The starting design was a 94-residue helical minibinder set against an ABM domain-containing protein from Bacillales. Its second and fourth helices lay across a site made of a helical stretch, a glycine-rich loop and neighbouring strands.

Target sequence: MLVVTNTLKIKEGHAEAIAQRFGASNGVQDMPGFVRMEVWHGSPKDGAEELKICTVWENEEAFKGWTSSDAFRQSHRGAGGNEAILGATLDKYELLVSRTPGE

Starting binder sequence: SPAEEDKPALPALTRAIILVLAYVATVFYEDSPEFKRKMEKVLKKVAKANVTRRVMRRFANDAEDAMFEGPLKGDAEKAMKKVEKALKELLAAQ

Modelled complex:
């Protein structure tokens, strides 16, 4: 499985509002090959906060299917106008091990 | 407010737009070095533009729309032509 992280550096005090946009229903949960999405909030440091948006996909084709979708377009329209976003980095990982309770 | 949108785009807005567009280019166009190279040139011109907040946001929206359409159609050249058209409109508004 593929793990994709988008790590946002955000002006202190603005991370929760941005995180709630990802918590709103945007159709990602209905995409073929979607496994899971989580948004992690790091503690503030140096006048900035971190959000990490973690998505898990069956494969890279499923992730590309999402990034090519109308759902993705609509959720990302106007993102460049948010002055509180100070940095964004995308990383991809191969998920080797996953455990849930009772496994 | 409408009146705020007619004020000059501050550096923080321009940097946020450039950052997001560079990120989108990386995600959608990782297999197109020519698109990424041309986008870098576009964004350097955006960084130096002296336009209102309204004009800068219009550019960002048009560029985002163009880049999302390109990979879906498999046509990075068409997407870049639309980005360049948006850039021409930005520069004309200086």
């Amino acid at each position: 499985m593929l793990v994709v992280t988008n790590t946002l550096k955000i002006k202190e005090g603005h991370a929760e509002a941005i995180a709630q946009r990802f918590g709103a229903s945007n159709g990602v949960q209905d995409m073929p090959g979607f496994v899971r999405m989580e948004v992690w909030h790091g503690s503030p440091k140096d006048g900035a906060e971190e959000l990490k948006i973690c998505t898990v996909w069956e494969n890279e084709e499923a992730f590309k299917g999402w990034t090519s979708s109308d759902a993705f377009r609509q959720s990302h329209r106007g993102a460049g106008g948010n002055e509180a976003i100070l940095g964004a980095t995308l990383d991809k990982y191969e998920l080797l091990v996953s455990r849930t309770p009772g496994e | 407010s409408p009146a705020e949108e007619d004020k000059p785009a501050l550096p923080a807005l321009t940097r946020a737009i450039i950052l997001v567009l560079a990120y989108v280019a990386t995600v959608f166009y990782e297999d197109s070095p020519e698109f990424k190279r041309k986008m870098e040139k576009v964004l350097k011109k955006v960084a130096k533009a002296n336009v209102t907040r309204r004009v800068m946001r219009r550019f960002a929206n048009d560029a985002e729309d163009a880049m999302f359409e390109g990979p879906l159609k498999g046509d990075a050249e068409k997407a870049m032509k639309k980005v360049e058209k948006a850039l021409k409109e930005l520069l004309a508004a200086q």

On the binder's second helix, L13 and V20 rested on the target's loop, while L19, Y23 and V27 followed the strand from L86 to L90, and F28 met target T67 and F72. On the fourth helix, F68 covered target F72, R73 and H76. Salt bridges joined binder E30, R53 and D65 to target K92, E83 and R77, respectively.

All structures and binding outcomes here are computed predictions, with no experiments behind them. Each round made substitutions in the baseline, the best design up to that point.

Round 1 evaluated F28D+D65Q, and the result was predicted to be a far looser binder than the baseline. The pair removed a ring from target T67 and F72 and a charge from target R77. Either loss could have mattered, and the variant could not be placed reliably on the target.

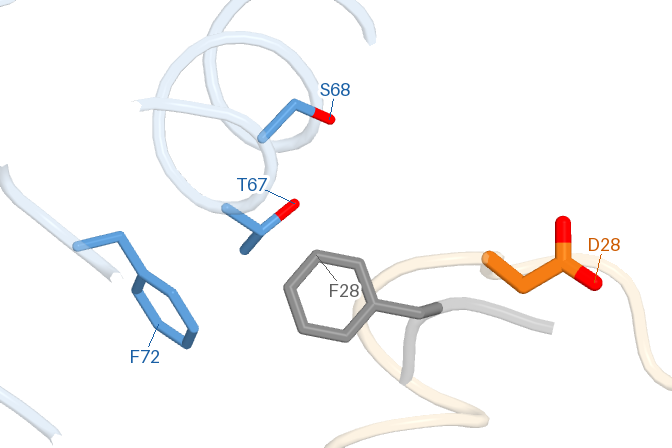
F28D beside target T67, S68 and F72, with the old side chain gray, the new one orange and target residues blue. Here and below, any dashes link polar atoms that lie close in one sampled model; the text counts only contacts that most of the models share.

In round 2, the expected effect of F28N+E64K on affinity was severely detrimental. Binder F28 again became polar, while E64, which had hydrogen-bonded to the backbone of target G78 and G80, reversed its charge. No trustworthy pose emerged. Losing F28 was common to both rounds, though neither isolated it.

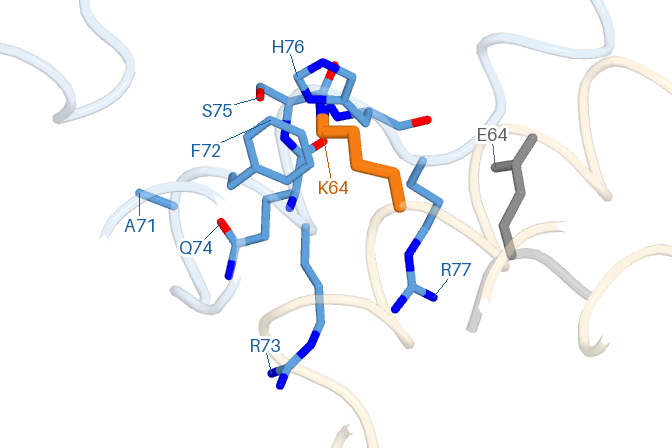
E64K laid onto the earlier design's pose, near target F72, R73, H76 and R77.

With V20Y included in round 3, the binder was predicted to outbind the baseline. Tyrosine kept valine's contacts with target A79 and G80 and added a hydrogen bond to the backbone of H76. Its reach probably suited a loop whose small residues leave the main chain accessible. Binder A12 and A16 also gained loop contacts, although I17 and Y23 lost hydrogen bonds. V20Y was carried forward.

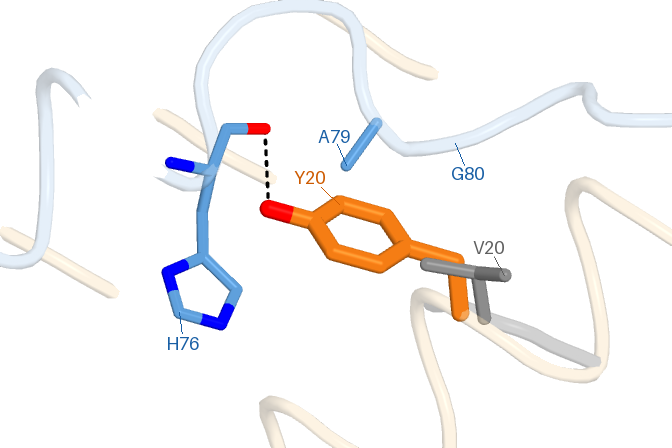
V20Y with target H76, A79 and G80.

The A12L variant of round 4 performed worse than the baseline in the predictions. Alanine had fitted against target E83, whereas leucine only grazed E83 and L86, and binder L19 lost touch with target I85. There seemed to be little room for extra bulk.

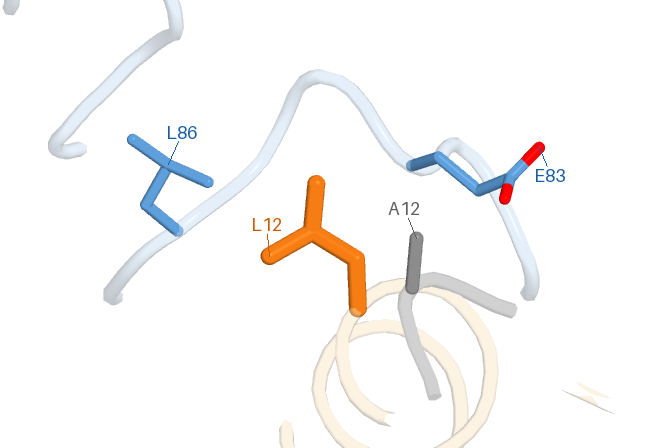
A12L with target E83 and L86.

In round 5, the Y20S variant's modelled hold on the target was far looser than the baseline's. Serine still touched target G80 but lost A79 and the backbone bond to H76. A hydroxyl apparently helped here only with a side chain long enough to deliver it.

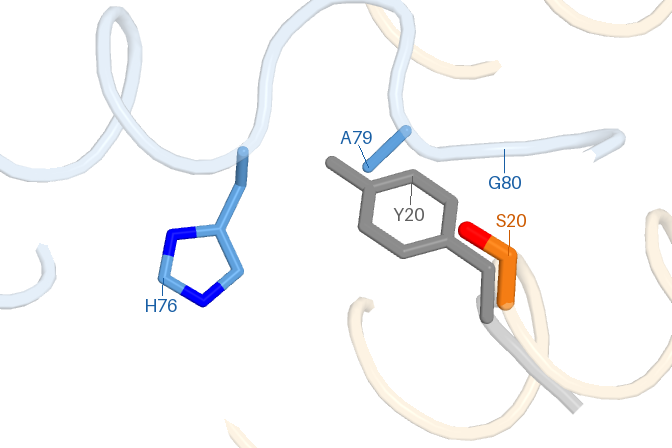
Y20S with target H76, A79 and G80.

Round 6 tested L13E, which gave a much weaker predicted binder than the baseline. Leucine had lain against target G81 and E83, and the variant had no dependable pose. Placing a carboxylate next to the acidic E83 plausibly exchanged packing for repulsion.

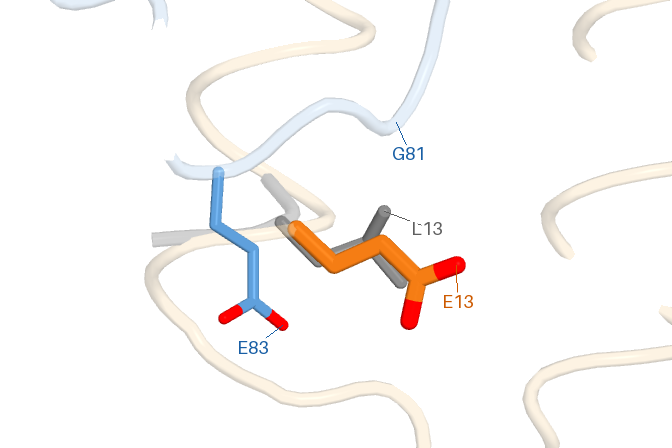
L13E with target G81 and E83.

The computed effect of E30Q on affinity, in round 7, was detrimental. Glutamate had formed a salt bridge with target K92 while sitting near the like charge of target E60. Glutamine scarcely reached either, suggesting that the attraction had been worth more than the repulsion cost.

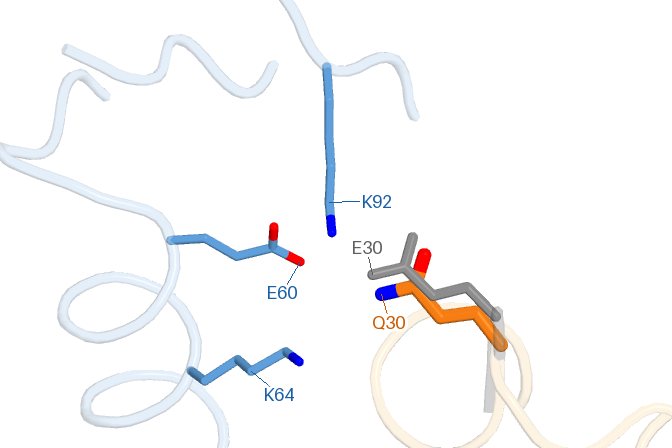
E30Q with target E60, K64 and K92.

Carrying V27L in round 8, the binder was expected to track the baseline closely. Valine, which by then rested on target T67, gave way to a leucine touching F63, F72 and L90. The site seemed to accept either aliphatic side chain, and valine stayed.

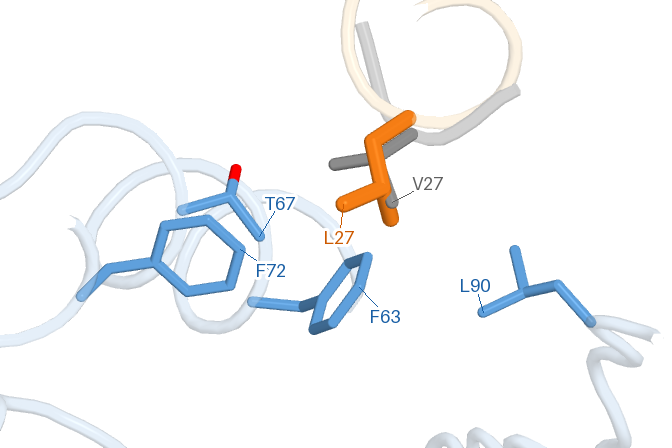
V27L with target F63, T67, F72 and L90.

In round 9, the K36L variant was predicted to perform on par with the baseline. This position on the binder's third helix made no lasting contact with the target as either residue, which probably explained the indifference. The substitution was not kept.

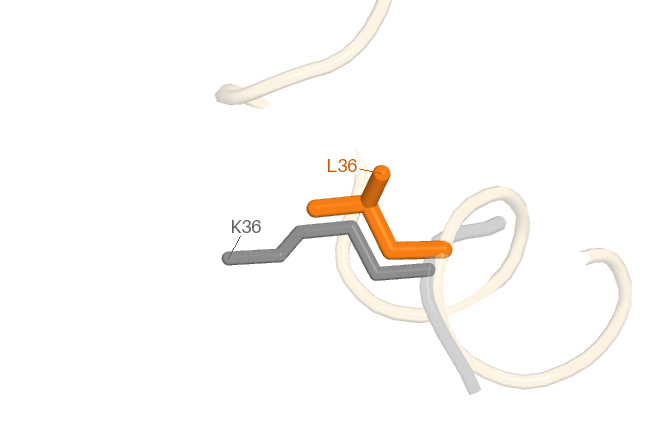
K36L, with no target residue close enough to be drawn.

Judged against the baseline, the L19F variant of round 10 had a looser predicted hold. Leucine had spanned target I85, L86 and G87, and phenylalanine gave up I85. A rigid, flat ring may have followed this strand less well than a branched aliphatic group.

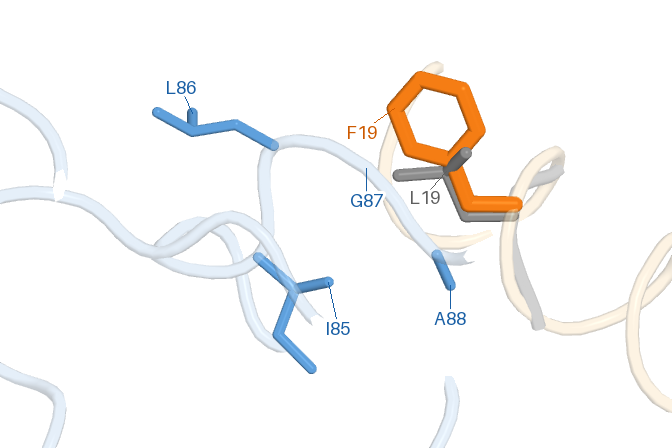
L19F with target I85, L86, G87 and A88.

Round 11 examined E64D, and the resulting binder was modelled as weaker than the baseline. In that baseline, glutamate only brushed target H76 and R77, and aspartate was similarly marginal against R77 and G78. Such faint contacts did not explain the decline.

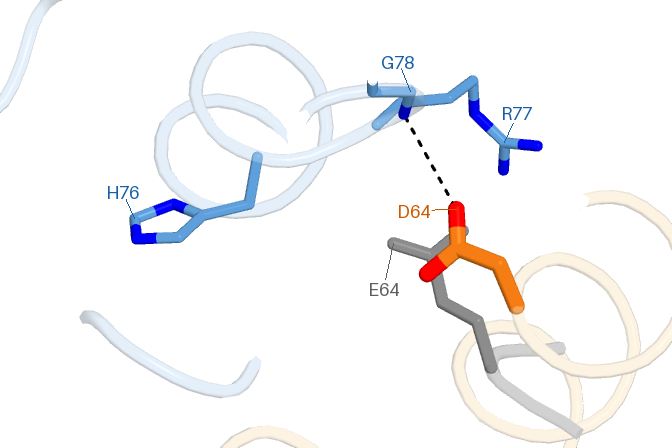
E64D with target H76, R77 and G78.

For L13Q in round 12, the predicted effect on affinity was unfavourable. Glutamine kept contact with target E83 but lost G81, and binder L19 and Y23 parted from target I85 and H76, respectively. The penalty was milder than with glutamate, consistent with a position that preferred a nonpolar group and tolerated negative charge least.

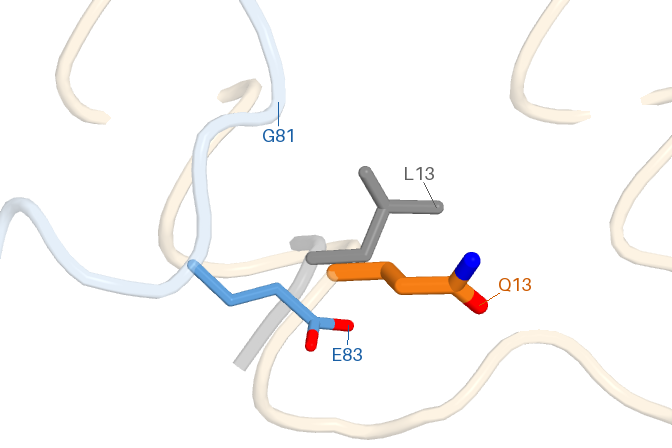
L13Q with target G81 and E83.

With Y23H+D31Y in round 13, the binder was expected to fall far short of the baseline. Binder Y23 had touched target N6, F72, H76 and L90 and hydrogen-bonded to H76. Histidine bonded to N6 and lay on A88 and L90, leaving the target's helix. In the binder's loop, D31 had grazed target K64, and tyrosine found no steady partner. The contacts changed more at position 23, but the blame could not be apportioned.

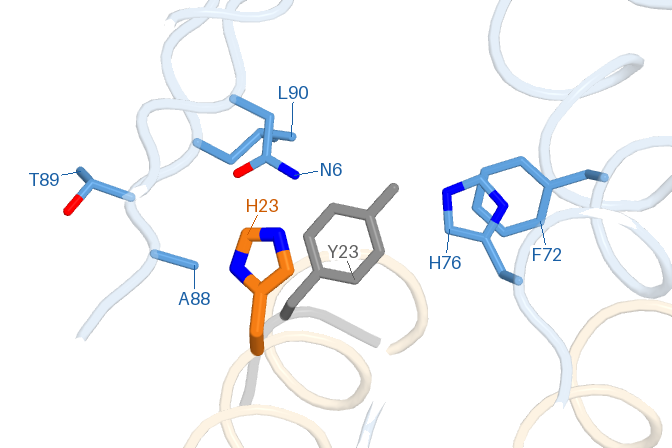
Y23H with target N6, F72, H76, A88 and L90.

Round 14's F68I variant fared worse than the baseline in computed binding. Phenylalanine had covered target F72 and R73, while isoleucine reached only R73. The smaller side chain presumably could not replace the contact between aromatic rings.

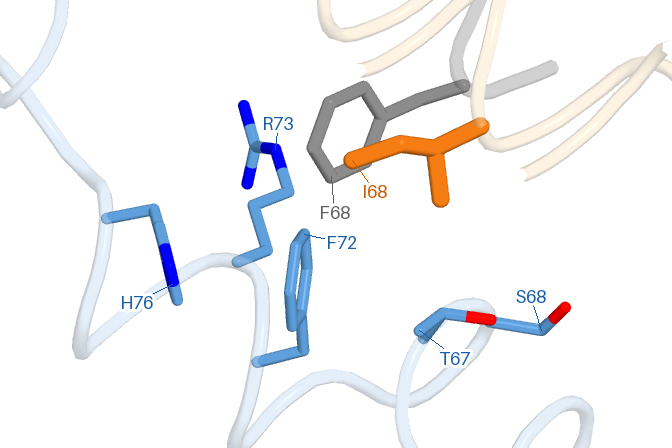
F68I with target F72, R73 and neighbouring residues.

In round 15, the E64F variant's predicted hold was far firmer than the baseline's. Where glutamate had hardly met the target, phenylalanine settled against F72, R73, H76 and R77. Binder N61 and D65 also closed onto target R77. Although two arginines might seem to call for an acid, their long hydrocarbon stems and flat ends, together with the nearby rings, probably made a better setting for an aromatic group. E64F joined V20Y in the baseline.

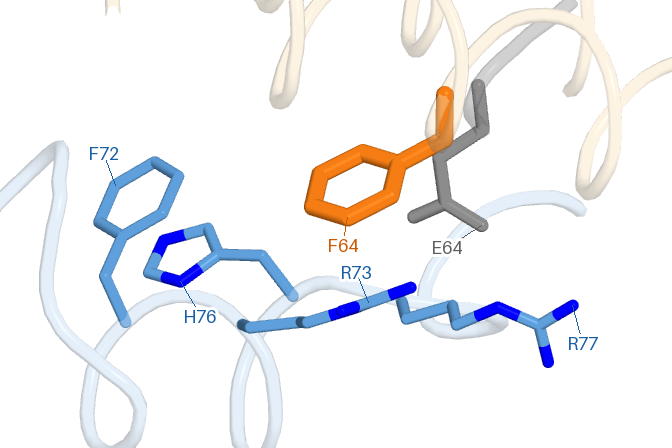
E64F with target F72, R73, H76 and R77.

Round 16 evaluated L19I+P71H, yielding a tighter predicted binder than the baseline. Isoleucine retained target I85, L86 and G87 and added A88. On the binder's fourth helix, proline had made no stable contact, whereas histidine lay against target T67 and S68 and hydrogen-bonded to both. A salt bridge also appeared between binder D31 and target K64. Better strand packing, new polar bonds or both could have been responsible, and the pair was carried forward.

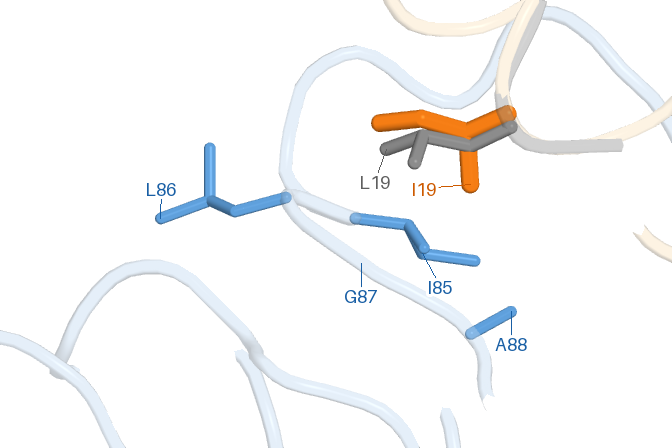
L19I with target I85, L86, G87 and A88.

The modelled effect of the reversion F64E, in round 17, was strongly detrimental to affinity. Glutamate made a hydrogen bond to the backbone of target G78 but surrendered the packing against F72, R73, H76 and R77. Binder Y20 also lost its own bond to G78. This supported the value of the ring in a second background.

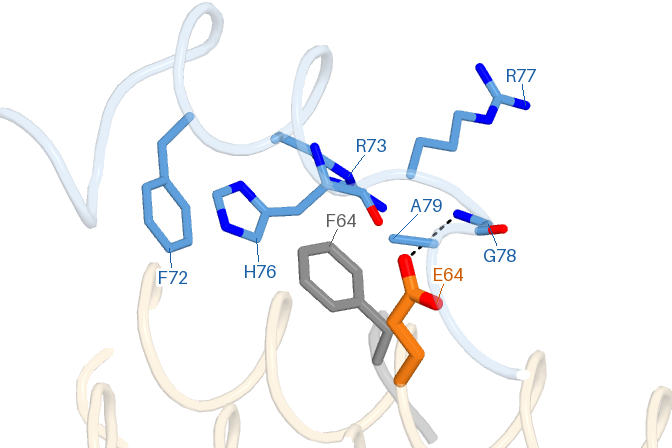
F64E with target F72, R73, H76, R77 and G78.

With Y23M in place in round 18, the binder was predicted to stay about level with the baseline. Methionine preserved contact with target A88 and L90 and exchanged N6 for T89. A flexible nonpolar chain seemed an adequate cover for the strand in this setting, but tyrosine was retained.

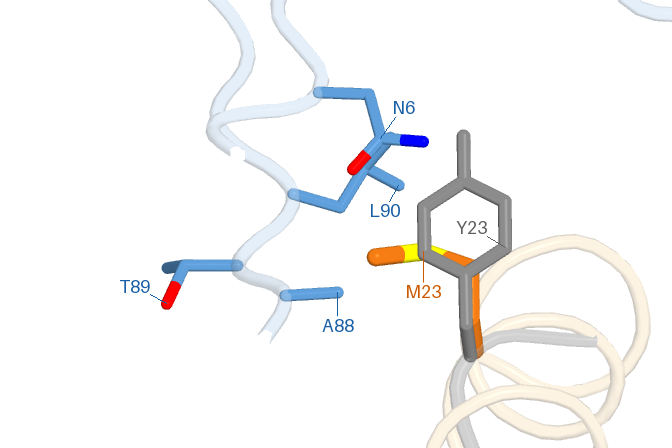
Y23M with target N6, A88, T89 and L90.

In round 19, the F68Y variant performed on par with the baseline in predicted binding. Both rings lay on target S68 and R73. Tyrosine added hydrogen bonds to the backbone of target S68 and S69, while binder F64 lost contact with target F72. The gain and loss may have cancelled, and the baseline was unchanged.

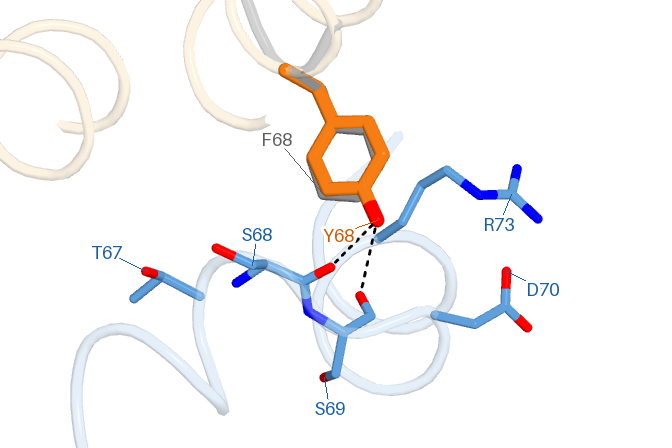
F68Y with target S68, S69 and R73.

The best design overall was the one from round 16, carrying L19I+V20Y+E64F+P71H. It had a confidently modelled interface and was predicted to bind far better than the start.

Final binder sequence: SPAEEDKPALPALTRAIIIYLAYVATVFYEDSPEFKRKMEKVLKKVAKANVTRRVMRRFANDAFDAMFEGHLKGDAEKAMKKVEKALKELLAAQ

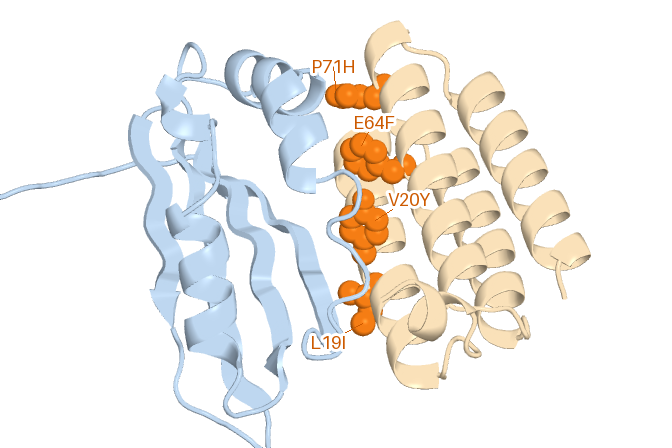
The final complex, with the target pale blue, the binder pale orange and side chains that differ from the start as orange spheres.

The predictions favoured, above all, two aromatic residues on the binder: phenylalanine at 64 against target F72, R73, H76 and R77, and tyrosine at 20 to cover the glycine-rich loop and bond to the backbone. Around them, they favoured a small residue at binder position 12, leucine at 13, a branched aliphatic residue at 19, an acid at 30 facing target K92, and either phenylalanine or tyrosine at 68. Histidine at 71, beside target T67 and S68, was supported only together with I19, and the case for keeping F28 likewise rested on paired substitutions. Binder positions 23 and 27 accepted other nonpolar side chains.

The choices to avoid, by the same predictions, were an acid at binder position 64, a short polar residue at 20, polar and especially acidic residues at 13, extra bulk at 12 or 19, and loss of the charge at 30 or the ring at 68. This target appeared to reward side chains sized to lie closely on its surface, even where its charges might have suggested a salt bridge.